# Substitutions in a minibinder against Planktothrix nuclear transport factor 2

A phenylalanine carried on a loop is the landmark of this site on nuclear transport factor 2 from Planktothrix. The site also includes hydrophobic side chains on strands and a more polar stretch of helix. Every effect on binding described here, like every structure, was computed rather than measured.

Target sequence: MTTTPLECQFKLSIDNVNAIAVYRYFESFNDEDFATTASLFIPNGKLYAPFTELITGQEAIQNYLETEAKGMKLRPQSGNSQFLENGQQVVQVFGIVKTSLFSINVGWQFLLTEQEEIEEVIVKLLASALELLKISNH

Starting minibinder, 68 residues: QSEEEREELRAFMLGYASYLEEVGGDPEAARRLREAVAEHGGSEEGVEAFKEILKESREERRRRAARQ

Backbone model:
């Protein structure tokens, strides 16, 4: 079995982020391979996206991405990680979502199980005016 | 909410409406979003209208898919 650095395995490089599941999320999303993206979540995993209700479950997440995320390219740039007392990992990532028609700063927060599976992703728009929207989207 | 923030949000919402029309294939939602922005700008009322229009659009698409 061979082990390679993350930069050798993935086209993306995200400063201060090492969790493989996070890299697989962005890479599969950018390939529009949303079946793979959804499979990275635990069976009852959760996706909180802007302007929508909570999306729970791999099938629902795949359907949402296939209908709402085509043409979006995610450009994660940097982040941070911390381990919780229960062994779970929180990974915050900052970057940009681009389409041919808009570009917006975005934050992603991943909650990972001890086995590095995605339990939850929270997506937040980081434009100054849009910070207020996260309060109203609960 | 400063005037600068309202303008930034207004511009983003118009860009998102164009995305829905050209990539999402939902010109009716795009029209409604543009109308809400024209009426309310980037105000809190505009943001709430934007959220409601998107919610309704997604629900309508799900209903259409279920009928097929």
């Amino acid at each position: 079995m061979t082990t390679t650095p993350l930069e050798c395995q993935f086209k993306l490089s995200i400063d201060n982020v090492n969790a493989i599941a996070v890299y697989r999320y962005f890479e599969s999303f950018n390939d529009e391979d949303f079946a793979t993206t959804a499979s990275l979540f635990i069976p009852n995993g959760k996706l909180y996206a802007p302007f929508t209700e909570l999306i729970t479950g791999q099938e629902a997440i795949q359907n949402y991405l296939e209908t709402e995320a085509k043409g979006m390219k995610l450009r994660p740039q940097s982040g941070n990680s911390q381990f919780l007392e229960n062994g779970q990992q929180v990974v915050q990532v900052f970057g940009i979502v681009k389409t041919s028609l808009f570009s917006i700063n975005v934050g992603w927060q991943f909650l990972l199980t001890e086995q590095e599976e995605i339990e939850e992703v929270i997506v937040k728009l980081l434009a100054s005016a849009l910070e207020l929207l996260k309060i109203s989207n609960h | 909410q400063s005037e600068e923030e309202r303008e930034e949000l207004r511009a983003f919402m118009l860009g998102y409406a164009s995305y829905l029309e050209e990539v999402g294939g939902d010109p009716e939602a795009a029209r409604r979003l543009r109308e809400a922005v024209a009426e309310h700008g980037g105000s809190e009322e505009g943001v709430e209208a934007f959220k409601e229009i998107l919610k309704e659009s997604r629900e309508e698409r799900r209903r259409r898919a279920a009928r097929q």

In the starting model, the binder's third helix lay against that landmark, target Phe51, and reached target Tyr64 and Glu68. Its first helix ran across target Leu101, Phe102, Ile104 and Leu125. Each step made one substitution in the running best, initially this design, and was compared with it.

## Step 1: R61N

Binder Arg61, in the third helix, formed a salt bridge with target Glu68 before it was changed to asparagine. The substitution was predicted to be tolerated, without benefit, and was not kept. Asn61 had no stable partner, but binder Arg58 took up a salt bridge with the same glutamate, which may have offset the loss.

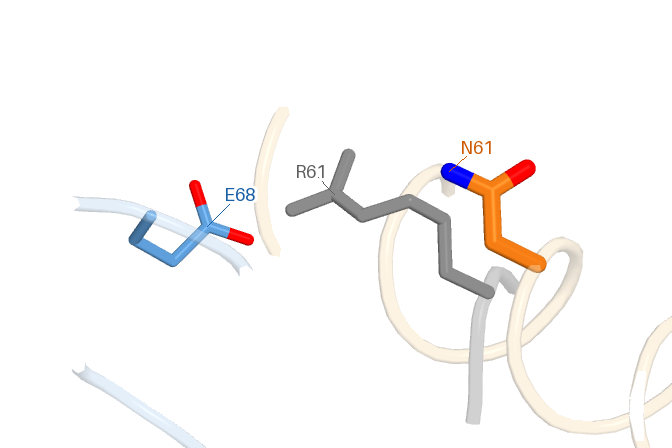
R61N beside target Glu68, with the old side chain in gray, the new one in orange and the target in blue. Dashes in these pictures mark polar contacts in a single prediction; the text goes by what most predictions agree on, which may be fewer bonds.

## Step 2: F50M

Methionine replaced binder Phe50, a third-helix residue resting against target Phe51. The variant outperformed the start in silico and became the running best. Met50 kept that contact, while binder Met13 joined it and binder Leu54 withdrew; binder Glu5 also came near the like-charged target Glu131. A flexible hydrophobic chain may have fitted around the target's ring more easily than a second rigid ring did.

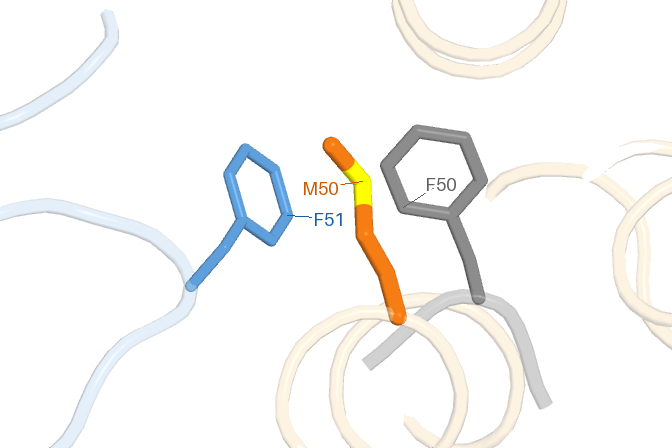
F50M with target Phe51.

## Step 3: L9N

In the first helix, binder Leu9, which only grazed target Phe51 and Leu125, became asparagine. This was predicted to be damaging and was dropped. Asn9 met target Phe51, and binder Glu5 and Glu8 gained hydrogen bonds, but binder Met13, Tyr16 and Tyr19 lost contact with target Phe51, Phe102 and Leu101, respectively. The new interactions apparently did not repay the lost packing.

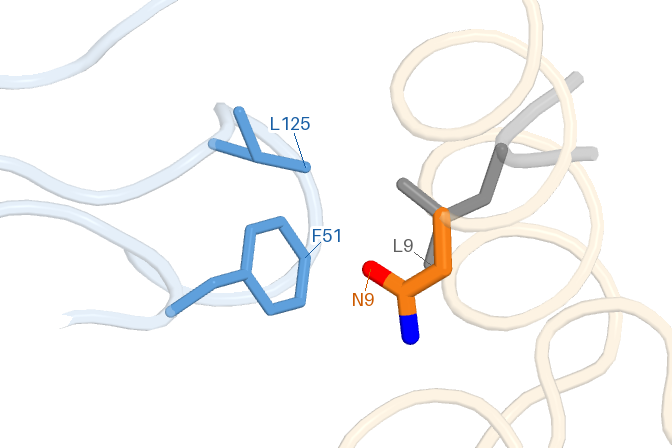
L9N with target Phe51 and Leu125.

## Step 4: M50N

Binder Met50, lying against target Phe51, was exchanged for asparagine. The variant underperformed by a wide margin in silico, so methionine stayed. No reliable placement on the target emerged. Since both phenylalanine and methionine had supported a complex, a short polar amide was probably a poor cover for the target's ring.

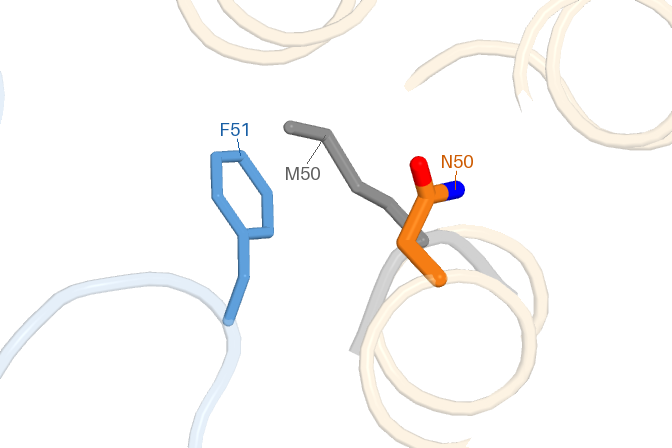
M50N with target Phe51.

## Step 5: F12L

From the first helix, binder Phe12 reached target Phe51, Phe102, Ile104 and Leu125. Replacing it with leucine was predicted to be severely damaging, and the substitution was rejected. The model gave no dependable binding arrangement. Leucine is also hydrophobic, but it may have been too small to span the gap between the target's loop and strands.

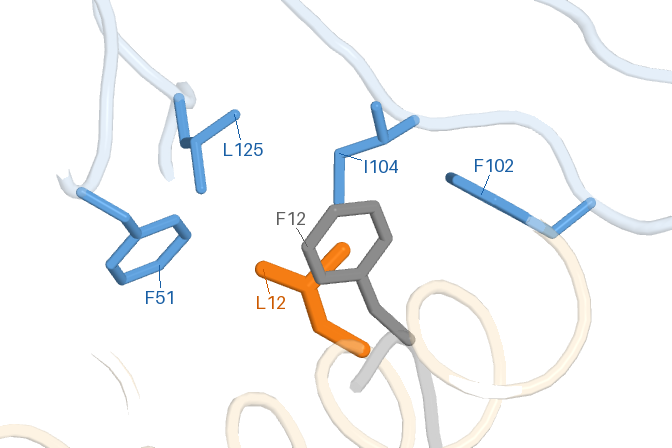
F12L among target Phe51, Phe102, Ile104 and Leu125.

## Step 6: E8A

Binder Glu8, in the first helix, touched target Ala127 in the running best and was trimmed to alanine. The two designs performed about equally in silico, and glutamate remained. Ala8 made the same contact, suggesting that neither the charge nor the length of glutamate contributed much here.

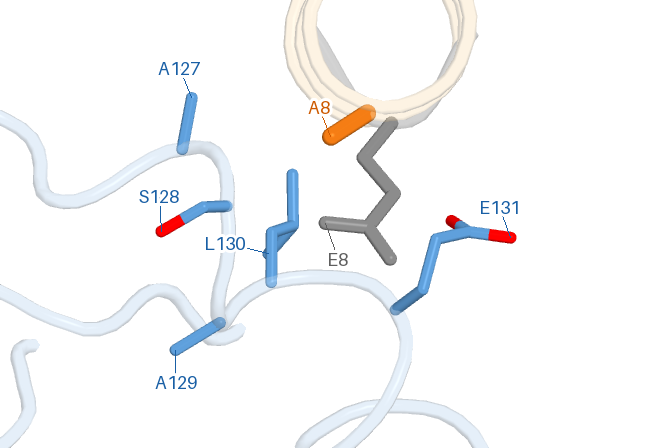
E8A beside the target segment from Ala127 to Glu131.

## Step 7: S18I

Isoleucine took the place of binder Ser18, a first-helix neighbour of target Leu101. The change was predicted to be highly damaging and was discarded. With no trustworthy complex to inspect, crowding was only a plausible explanation. A hydrophobic neighbour does not guarantee room for a branched side chain where a serine has fitted.

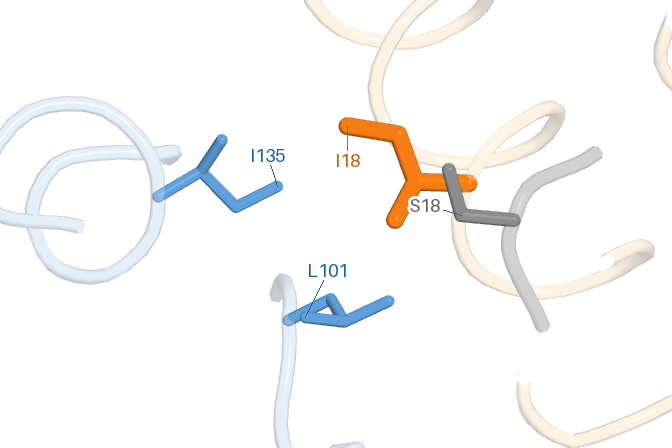
S18I with target Leu101 and Ile135.

## Step 8: G15A

Binder Gly15, in the first helix, made only glancing contact with target Leu101 and Phe102. Its alanine variant underperformed in silico and was set aside. The added methyl met target Phe102 and binder Glu8 reached target Leu130, but binder Ser18 left target Leu101 and binder Met13 left target Phe51. Although alanine usually stabilizes a helix, glycine may have let this one sit closer to the target.

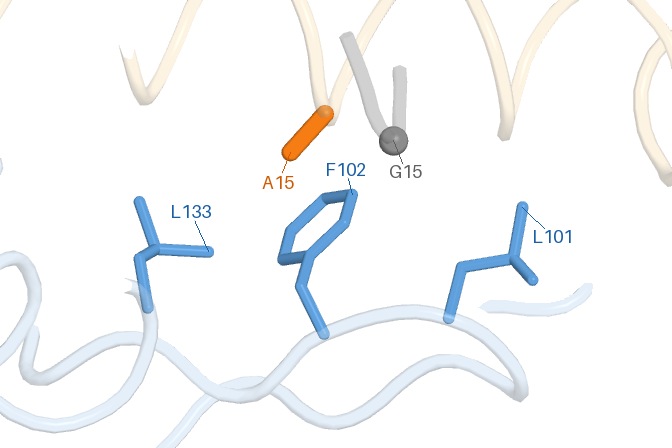
G15A with target Leu101, Phe102 and Leu133.

## Step 9: K51L

Binder Lys51, in the third helix, leaned on target Phe51 and was changed to leucine. This was predicted to be tolerated, leaving the running best unchanged. Leu51 held the contact, and binder Leu54 replaced binder Met13 against the ring. Binder Arg58 moved its hydrogen bond from target Thr52 to the backbone of target Phe51. Lysine's hydrocarbon stem and leucine seemed to serve similarly.

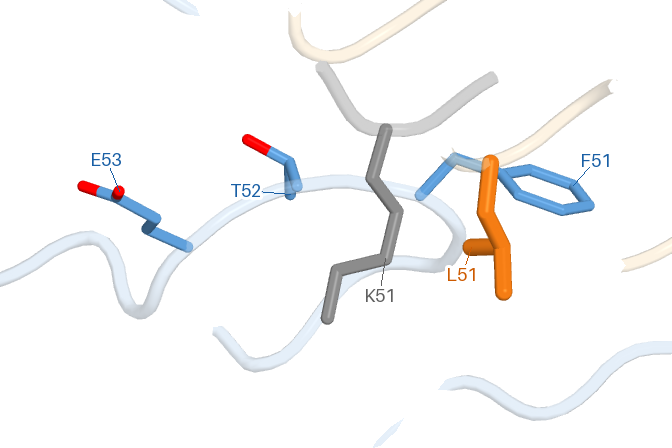
K51L with target Phe51, Thr52 and Glu53.

## Step 10: F12W

Tryptophan was substituted for binder Phe12, amid target Phe51, Phe102, Ile104 and Leu125. In silico the variant greatly underperformed the running best, and phenylalanine was retained. The binder could no longer be positioned with confidence. Taken with the leucine result, this suggested a pocket selective for shape, fitting neither a smaller aliphatic group nor a larger ring system.

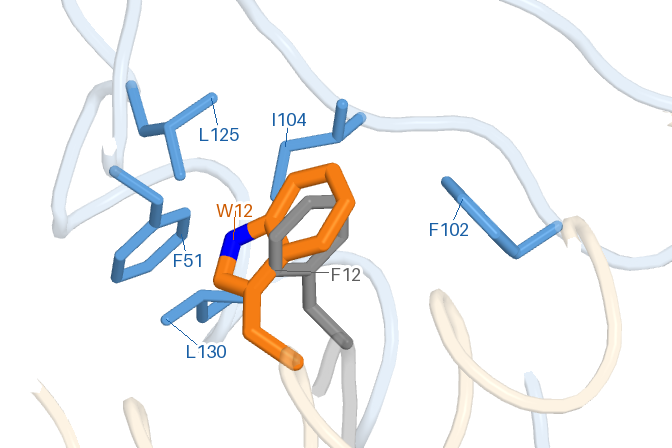
F12W among target Phe51, Phe102, Ile104, Leu125 and Leu130.

## Step 11: E8R

The charge of binder Glu8, next to target Ala127, was reversed with arginine. The substitution was predicted to be neutral and was not carried forward. Arg8 hydrogen-bonded to the backbone of that alanine, while binder Leu54 again replaced binder Met13 at target Phe51. Negative, neutral and positive residues had now performed alike, so charge appeared unimportant at this position.

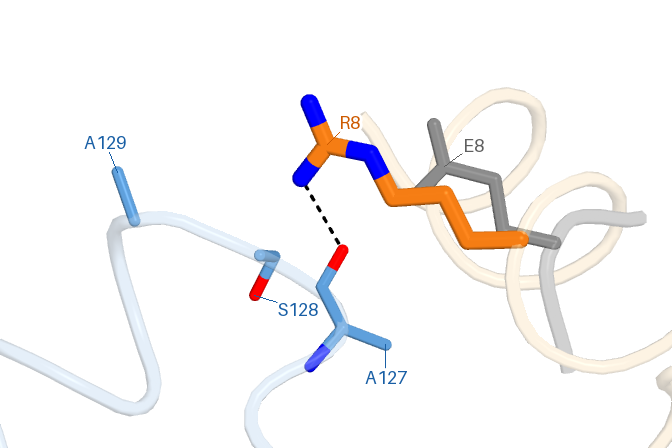
E8R with target Ala127, Ser128 and Ala129.

## Step 12: E22D

Binder Glu22, late in the first helix and touching target Leu101, was shortened to aspartate. This was predicted to be advantageous, and it joined F50M in the running best. Asp22 still touched the leucine, and binder Glu8 gained a contact with target Leu126. The shorter acid may have sat more comfortably against the loop, though the local contacts did not explain the gain.

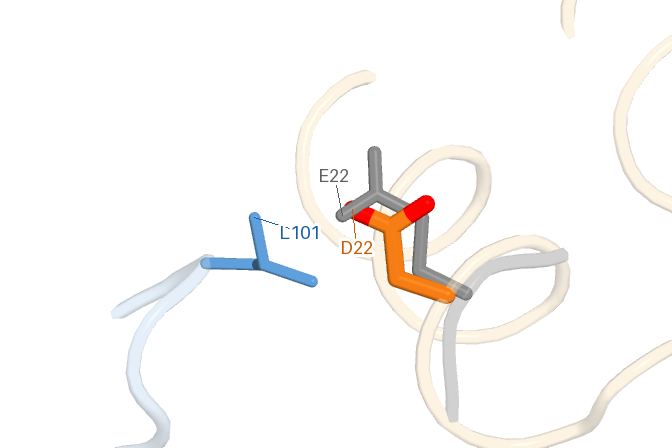
E22D with target Leu101.

## Step 13: R58A

Binder Arg58, in the third helix, hydrogen-bonded to target Thr52 and lay against target Glu68. Cut back to alanine, it gave a variant that underperformed in silico and was not kept. Ala58 scarcely reached target Phe51 and Thr52, and the binder shifted. Binder Glu5 and Glu8 found target Ala129 and Ser128, but binder Phe12 lost target Phe51. The arginine had probably helped to hold the binder's orientation.

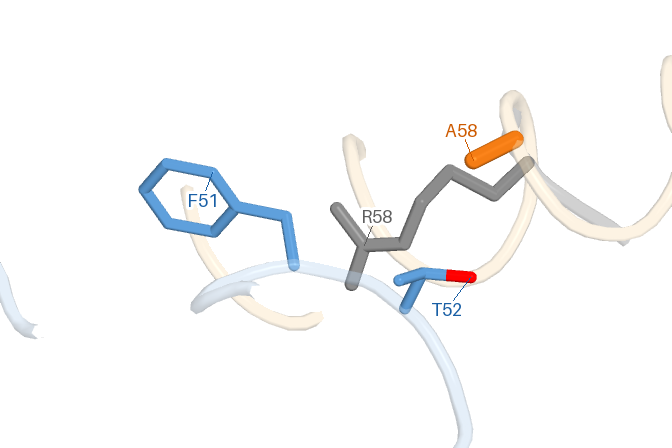
R58A with target Phe51 and Thr52, the old binder superimposed on the new pose.

## Step 14: Y16R

Arginine replaced binder Tyr16, which rested on target Phe102 from the first helix. Predicted to be very damaging, the substitution was abandoned. No convincing complex was obtained. The likely cost was the loss of aromatic packing, together with placing a charge beside a hydrophobic surface.

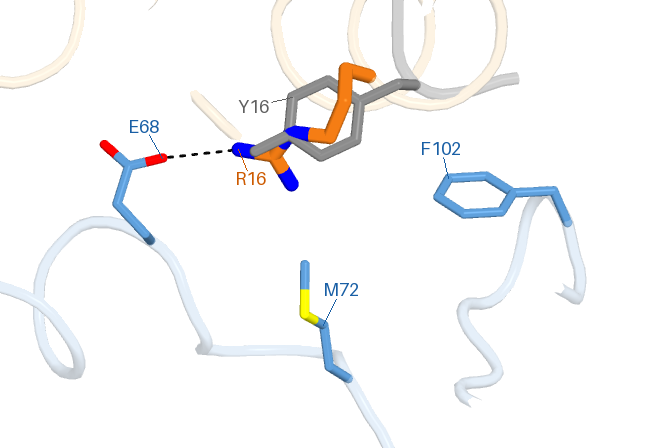
Y16R with target Glu68, Met72 and Phe102.

## Step 15: V23D

Binder Val23, near the end of the first helix, brushed target Lys70 and Leu101 before becoming aspartate. The variant underperformed badly in silico, and valine stayed. Its position on the target was uncertain. Despite the nearby lysine, a carboxylate may have been costly to strip of water there, and aspartate could also have weakened the helix.

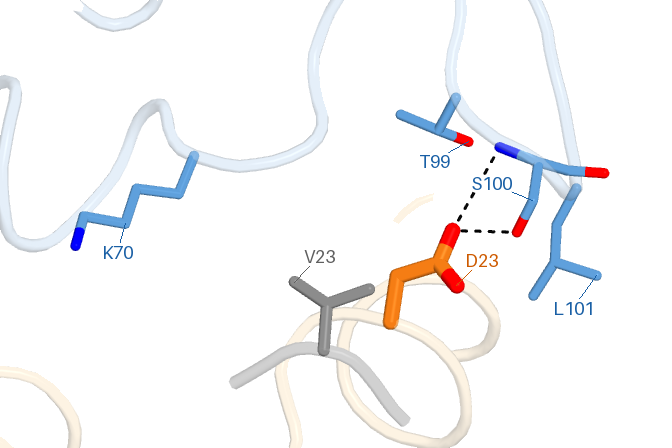
V23D with target Lys70, Thr99, Ser100 and Leu101.

## Step 16: D22F

Binder Asp22, against target Leu101, was changed to phenylalanine. The substitution was predicted to be damaging, so the running best stood. Phe22 touched the same leucine, and the contacts offered no explanation. Because aspartate had also surpassed glutamate, the position may have preferred a short polar side chain.

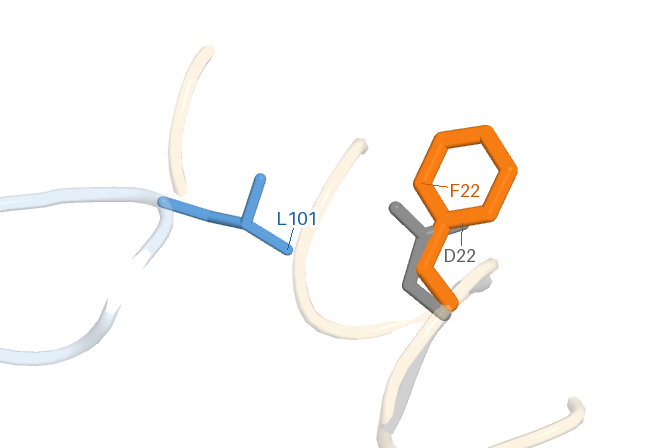
D22F with target Leu101.

## Step 17: E8Y

Binder Glu8, by now in contact with target Leu126, was replaced with tyrosine. This variant heavily underperformed in silico and was dropped. The prediction did not settle on a credible pose. Alanine and the long, flexible arginine had been tolerated, albeit before E22D, so the difficulty may have been the rigid bulk of the ring.

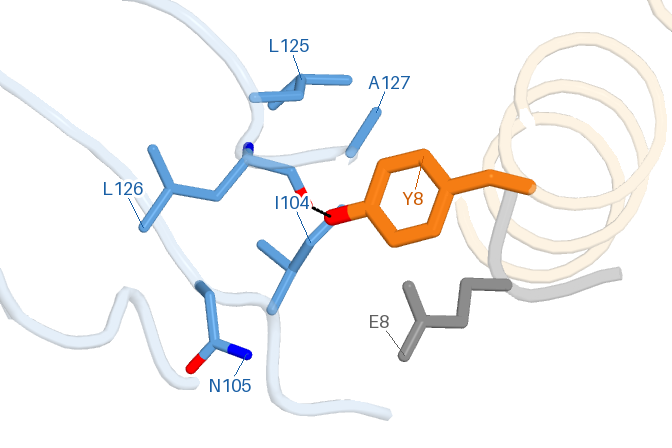
E8Y with target Ile104, Asn105, Leu125, Leu126 and Ala127.

## Step 18: R58N

Asparagine was put in place of binder Arg58, the partner of target Thr52 and Glu68. The change was predicted to be strongly damaging, and arginine was kept. No well-defined binding mode remained. Like alanine, asparagine probably lacked the reach to link the target's loop and helix, although that did not explain why it fared worse than alanine.

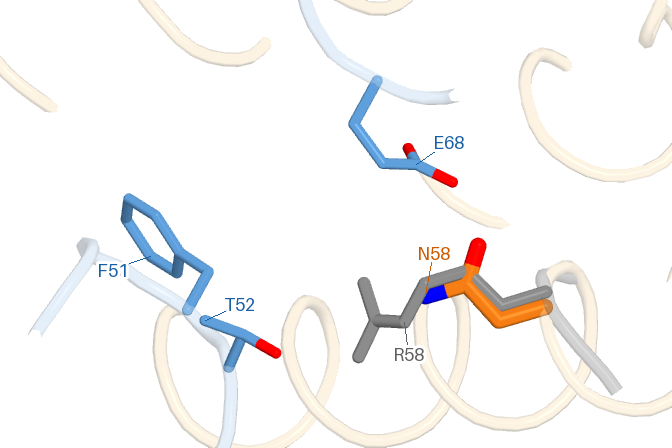
R58N with target Phe51, Thr52 and Glu68, the variant superimposed on the earlier design's pose.

## Step 19: G24L

Binder Gly24, a first-helix residue with no consistent target contact, became leucine. The variant outperformed the running best in silico and took its place. Leu24 lightly touched target Thr67, Glu68 and Lys70, and binder Arg61 gained a hydrogen bond to the backbone of target Thr67. Leucine may have steadied the helix or filled space at the rim of the interface.

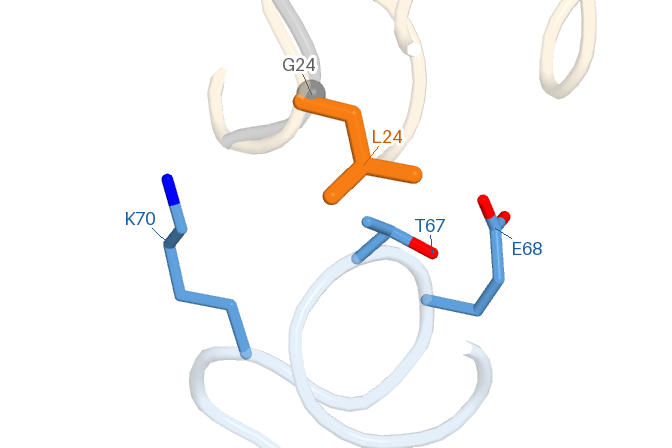
G24L with target Thr67, Glu68 and Lys70.

## The design combining F50M, E22D and G24L

The overall best carried these three substitutions and far outperformed the start in silico, with a confidently predicted interface.

Final sequence: QSEEEREELRAFMLGYASYLEDVLGDPEAARRLREAVAEHGGSEEGVEAMKEILKESREERRRRAARQ

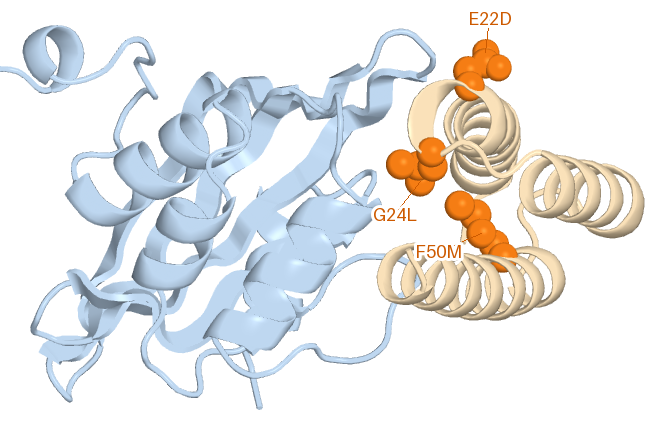
The whole final complex, with the target in pale blue, the binder in pale orange and the side chains that differ from the start as orange spheres.

## What this target wants from a binder

The predictions favored a closely fitted hydrophobic centre. Binder Phe12 bridged target Phe51, Phe102, Ile104 and Leu125, and binder Tyr16 covered target Phe102. Flexible Met50 helped surround target Phe51, along with binder Met13, Val47, Lys51 and Leu54. Binder Tyr19 hydrogen-bonded to the backbone of target Glu68 and Lys70 and packed broadly nearby, though it was never varied.

Around that centre, the models preferred small binder residues near target Leu101, namely Gly15, Ser18 and Asp22, hydrophobic ones at binder positions 9, 23 and 24, and a long arginine at 58. Binder positions 8, 51 and 61 allowed some latitude.

The changes to avoid in the binder, according to these predictions, were resizing Phe12, shortening Arg58, adding bulk at 15, 18 or 22, placing tyrosine at 8 or arginine at 16, and putting short polar side chains at 9, 23 or 50.